Reading a nanobody interface with TsaE, substitution by substitution

The surface this nanobody covers on bacterial TsaE (tRNA threonylcarbamoyladenosine biosynthesis protein) is a stretch of beta strand and its neighboring loops, where acidic side chains sit among aromatic and aliphatic ones. None of these binders has been made or assayed, so both the structures and the binding effects are computed.

Target sequence: MSLPDERATEALGATLATRLKLNDVVGLKGDLGAGKTTLARAIIRAAAEDPALIVPSPTFTLVEVYETWRGAFWHFDLYRLEAPEQVYELGWEEALADGIVLVEWPERLGPLLPKHLSVILELAGDGRRAILDV

Starting nanobody: EVQLVESGGGLVQPGGSLTLSCAASGFTFSDFIMAWYRQAPGKKRELVAGITTSGVLKYMDSVKGRFTISRDNAKNSVYLQMNSLRAEDTAVYYCAAFGVGRGRPLKYWGQGTLVTVSS

Modelled complex:
Amino acid sequence: MSLPDERATEALGATLATRLKLNDVVGLKGDLGAGKTTLARAIIRAAAEDPALIVPSPTFTLVEVYETWRGAFWHFDLYRLEAPEQVYELGWEEALADGIVLVEWPERLGPLLPKHLSVILELAGDGRRAILDV
Amino acid sequence: EVQLVESGGGLVQPGGSLTLSCAASGFTFSDFIMAWYRQAPGKKRELVAGITTSGVLKYMDSVKGRFTISRDNAKNSVYLQMNSLRAEDTAVYYCAAFGVGRGRPLKYWGQGTLVTVSS
């Protein structure tokens, strides 16, 4: 689908927030600057019903967790993950069992990556394109 | 040392009014979504009203027009004004705070304050 501007990314985030359920995993894929963090923030803000909610990037913390009206959203950014097994120290098992998972750079998990909704973000002219695949 | 301390509960006649207060400490209040939940005997705890960090309001349908949630970030407090009270509003009312936490969700609860609506 076409994402011509940031408002389109926010609209996709709101749509995903209404569809996501406990134990769902969303793999956010694409190069640096493709909009993965923007989409993750949009999903969380929509689930919290708070467009001004402060959603810190987990680039250095690797994980941030947000309690919302829809449950706990676990936002992972695994760009700096050194080995897949380190994800367990970040609460990966609790996230899968008791939350909704949004994971940037999910390929860093290798064989530990479970069944998930794949969202691939790409540059497309002046905007972005999102490809959703189960 | 997070604390949420509710006050203002009590016995009231149908049609009456109460104001609940919740004083918060131990966290950055303005960064948290604040809410009131209630639990009647034999029922699940349910959201009554919420107020986001930006001031967006959320109410359960049965209290719209009768209850008003508000927050005062300078006093680290959230309030629930309850008007036109009905017997079905009888419950223990809990203050709750939702926030961001490393490695787990931050959700804090008060001890509850009882509201009884009875003729």

Numbering is sequential along each chain and follows no antibody scheme. At the start, the binder's I33 and A35 (CDR1), L47 (framework), K58 (CDR2) and F98 (CDR3) gather around target W69. CDR2 also meets target E49 and D50, while CDR3 runs along target V65 to E67. Each variant is built on and compared with the working design, meaning the best one so far.

Start with F98Y/V100I in CDR3. Put simply, it is predicted to make this binder stick less tightly. Originally F98 rests against target E67 and W69, and V100 against target Y66. The added hydroxyl or the longer branched chain may fit poorly, but the variant has no reliable modelled placement, and neither substitution can be blamed alone.

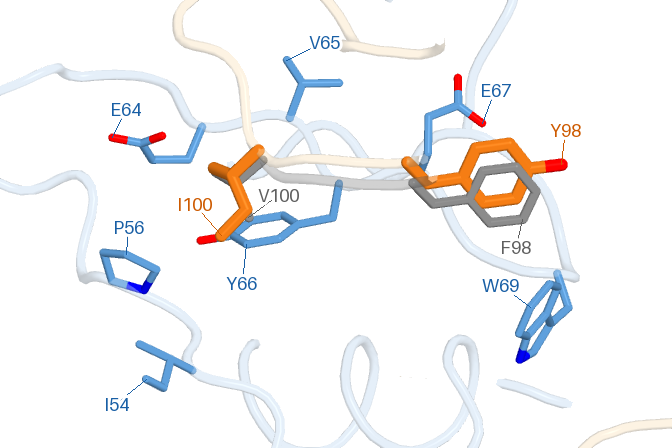
F98Y/V100I near target V65, Y66, E67 and W69, with old side chains gray, new ones orange and target residues blue. Each close-up shows one of several predicted models, with close polar atoms joined by dashes; the discussion ignores those that don't recur across predictions.

Think of G99Y in CDR3 as a large downgrade to predicted binding. The glycine only grazes target V65, Y66 and E67, and with tyrosine the complex becomes uncertain. The loop may need glycine's flexibility or small size to lie along the strand.

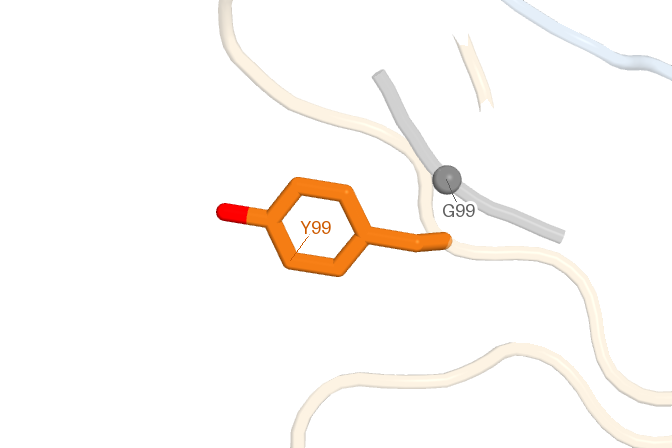
G99Y, with no target residue near enough to be drawn.

If you make I33G in CDR1, expected binding goes down sharply. Isoleucine presses against target W69, and removing its side chain probably strips hydrophobic support from that ring. No convincing binding arrangement remains.

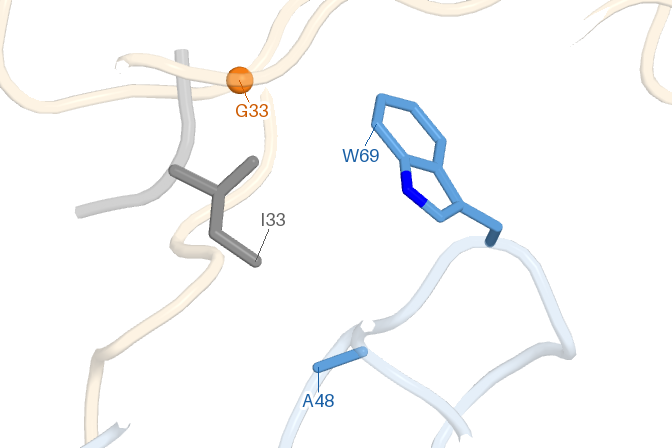
I33G beside target A48 and W69.

S54D in CDR2, put simply, makes the modelled grip far weaker. Serine hydrogen bonds to target D50. The variant's placement is unclear, but aspartate would trade a hydrogen bond donor for a negative charge beside another carboxylate, so repulsion is a likely cause.

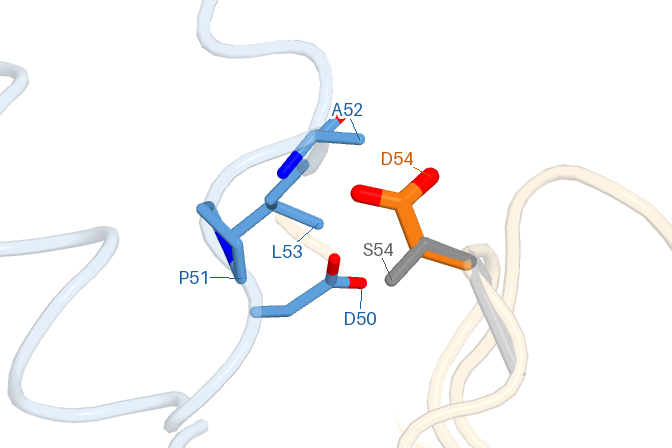
S54D laid onto the earlier design's pose, near target D50, P51, A52 and L53.

Think of K58L/F98Y as a major predicted downgrade. Binder K58 lies against target E49 and W69 and forms a salt bridge with E49, which leucine cannot do. No trustworthy complex emerges. Losing the charge pair plausibly hurts, but F98Y also alters a neighbor of W69, so the two effects are entangled.

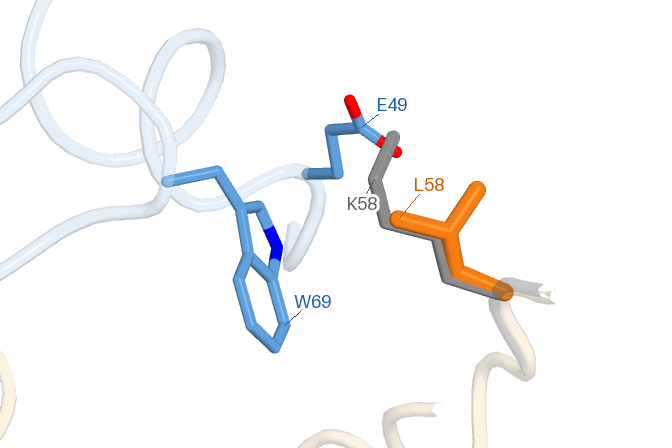
K58L laid onto the earlier design's pose, with target E49 and W69.

If you make R104W in CDR3, computed binding goes down. Arginine only brushes target V65, W74 and E94, and tryptophan yields no dependable fit. A flexible positive side chain may suit the neighborhood of E94 better than a bulky ring.

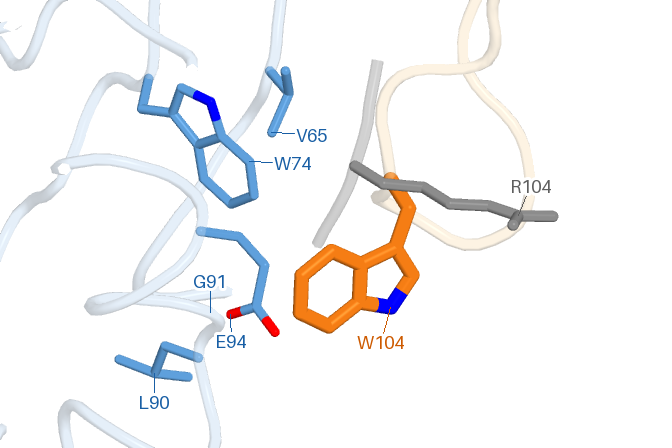
R104W near target V65, W74, L90 and E94.

Put simply, T53K in CDR2 is expected to loosen binding. Threonine hydrogen bonds to target D50, while the lysine variant cannot be placed with confidence. Its charge looks complementary, but lysine may be too long to reproduce that close contact.

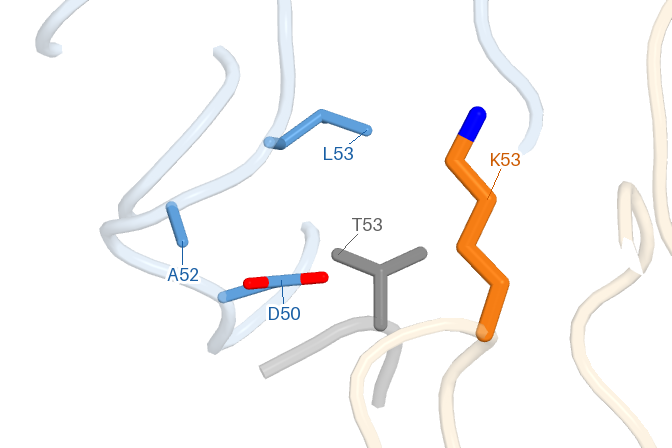
T53K beside target D50, A52 and L53.

Think of K107R in CDR3 as an upgrade to predicted binding, and it becomes the working design. Both side chains lie against target E67 and form a salt bridge with it, though arginine's broad guanidinium may offer better geometry. Elsewhere, binder V100 gains contact with target V65, and binder R104 pairs with target E94. In exchange, binder F98 loses its packing against target W69, and binder G101 its backbone hydrogen bond to V65.

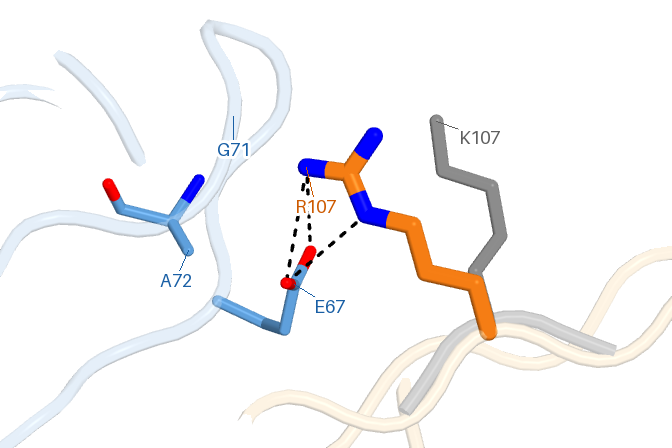
K107R with the old binder laid onto the new pose, near target E67, G71 and A72.

If you then make R107Q, modelled binding drops steeply and no clear docking survives. Glutamine can hydrogen bond but cannot keep the salt bridge to target E67. Taken with lysine and arginine, this suggests that the position needs positive charge.

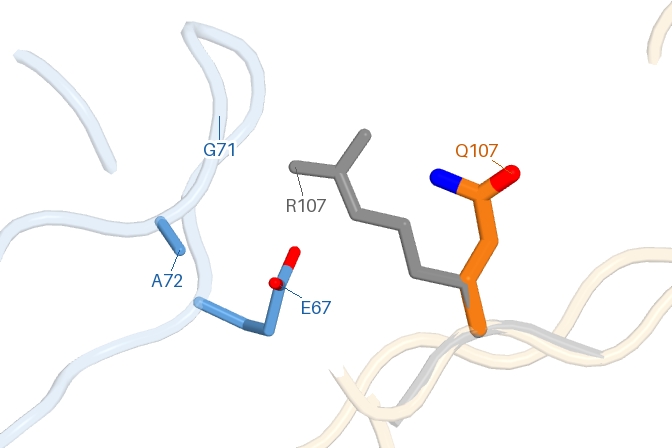
R107Q laid onto the earlier design's pose, near target E67, G71 and A72.

I33G, now alongside R107, simply makes the binder stick far less tightly in the prediction. The geometry is again unresolved, and the arginine apparently cannot make up for removing a side chain from target W69.

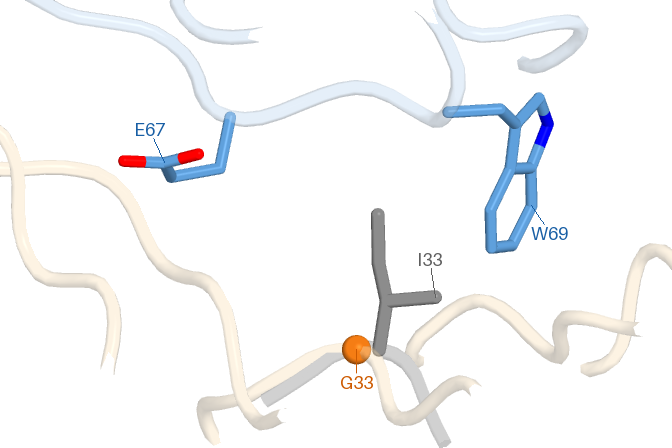
I33G with target E67 and W69.

Think of R104S as a downgrade to computed binding. In this working design, arginine has a salt bridge to target E94, whereas serine merely skims target V65, W74 and E94. Lost charge could explain both this result and the tryptophan one.

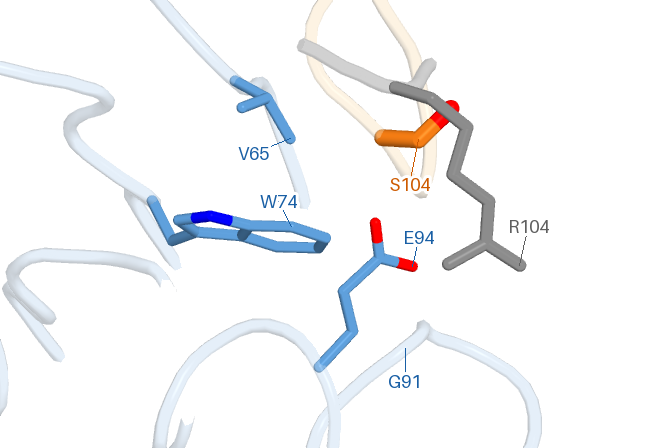
R104S near target V65, W74, G91 and E94.

If you make I33V, predicted binding falls a long way, with no settled position on the target. Valine is still hydrophobic and branched, just one carbon smaller. Together with glycine, it suggests that packing against target W69 takes isoleucine's full reach.

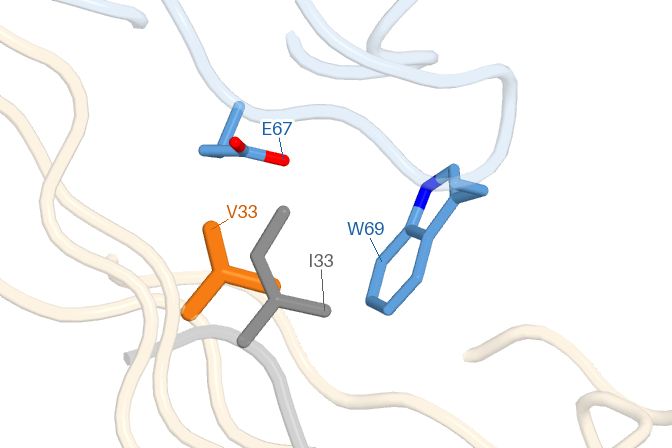
I33V with target E67 and W69.

Put simply, V56N in CDR2 is predicted to tighten binding, and it is carried forward. Valine hardly meets target E49 and D50, while asparagine settles against D50, and binder F98 regains target W69. A polar amide probably suits this acidic loop better, although no new hydrogen bond appears.

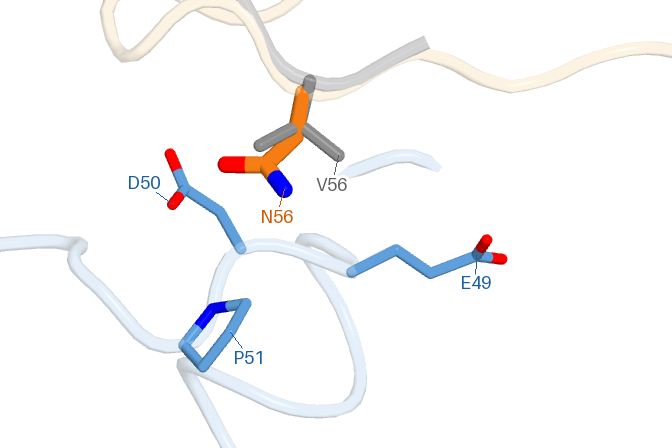
V56N beside target E49, D50 and P51.

Think of F98L/R102T in CDR3 as a modelled upgrade, with both substitutions joining the working design. Leucine keeps phenylalanine's contacts with target E67 and W69. R102 has no consistent partner, but threonine touches target T61 and hydrogen bonds to target E64. Binder G99 and G101 also gain backbone hydrogen bonds to the backbones of target E67 and V65, respectively.

Some contacts go: binder V100 with target V65, binder P105 with target A72, and the salt bridge from binder R104 to target E94. Closer backbone pairing may outweigh those losses, but neither substitution can take the credit alone.

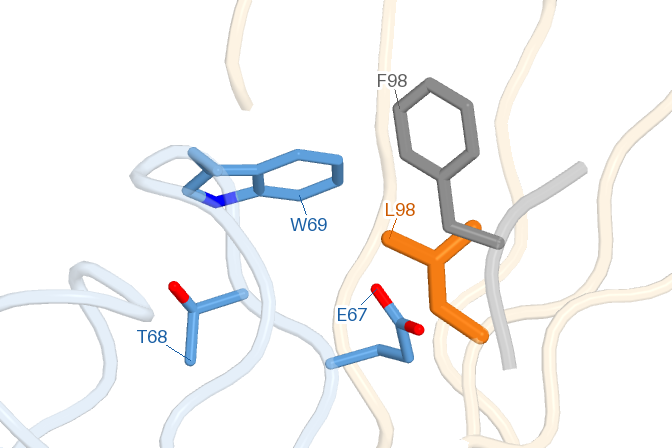
F98L beside target E67, T68 and W69.

If you make V100Q in CDR3, expected binding goes up, and this substitution is kept too. Valine leans on target Y66. Glutamine preserves that contact, reaches target L53 and hydrogen bonds to the backbone of target E67, so its length and polar tip both seem useful. Binder T102 trades its contacts with target T61 and E64 for backbone pairing with V65. Binder P105 now meets target E94, and binder R107 adds a hydrogen bond to the backbone of target T68.

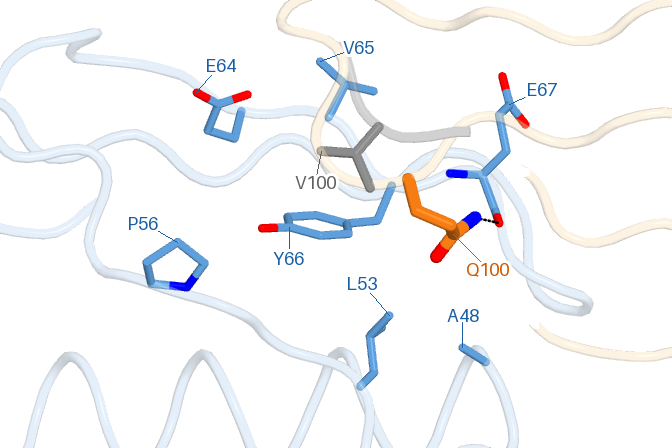
V100Q among target L53, V65, Y66 and E67.

Put simply, L98W/T102R makes the predicted hold much weaker. In the working design, L98 fits against target E67 and W69, and T102 pairs with the backbone of target V65. The variant has no credible placement. Tryptophan might crowd its site or arginine might unsettle the pairing, and their effects cannot be separated.

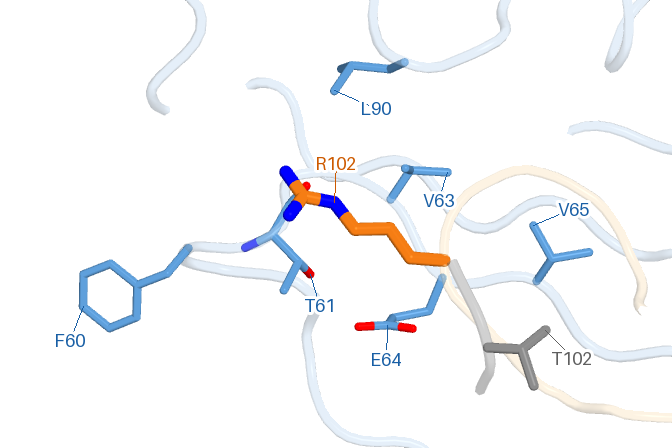
T102R laid onto the earlier design's pose, near target T61, V63, E64 and V65.

Think of L98R as a severe downgrade to computed binding. Arginine could in principle pair with target E67, yet no well-defined complex results. Leucine also contacts target W69, and a long charged side chain is probably hard to accommodate in that hydrophobic cluster.

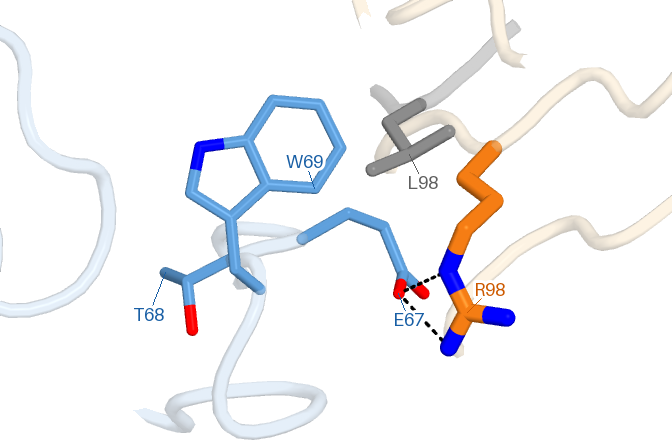
L98R beside target E67, T68 and W69.

The best design overall carries V56N/F98L/V100Q/R102T/K107R. It is predicted to bind far better than the starting nanobody, and its interface is modelled with confidence.

Final nanobody: EVQLVESGGGLVQPGGSLTLSCAASGFTFSDFIMAWYRQAPGKKRELVAGITTSGNLKYMDSVKGRFTISRDNAKNSVYLQMNSLRAEDTAVYYCAALGQGTGRPLRYWGQGTLVTVSS

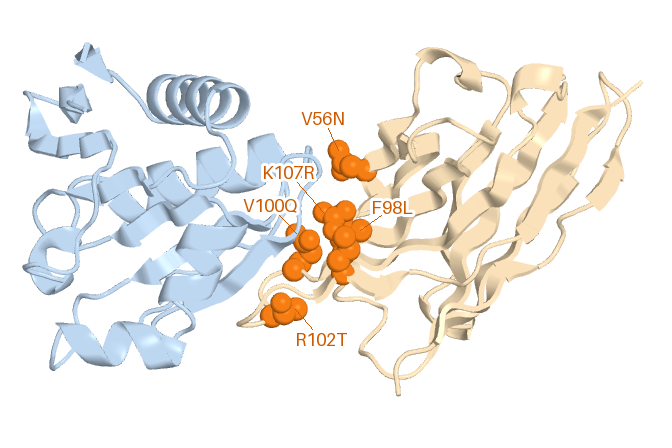
The whole final complex, with the target pale blue, the binder pale orange and side chains that differ from the start as orange spheres.

For this face of TsaE, the predictions favor a snug hydrophobic cluster around target W69, built from binder I33, A35, L47, L98 and the stem of K58. They also favor a CDR3 that pairs with the backbone of target V65 to E67 through G99, G101 and T102, with a long polar side chain at binder position 100 and P105 against target V65, W74 and E94.

The target's acids appear to want different partners. D50 suits small neutral polar residues such as binder T52 and S54. The predictions also prefer threonine to lysine at binder position 53 and asparagine to valine at 56, although neither keeps a steady contact in the final complex. Target E49 and E67 suit positive charges, supplied by binder K58 and R107.

On the binder, the predictions argue against shrinking I33, putting an acid at 54, bulk at 99 or arginine at 98, and removing the charge at 107. Replacing R104 also fares poorly in the earlier designs, though its salt bridge is absent from the final one.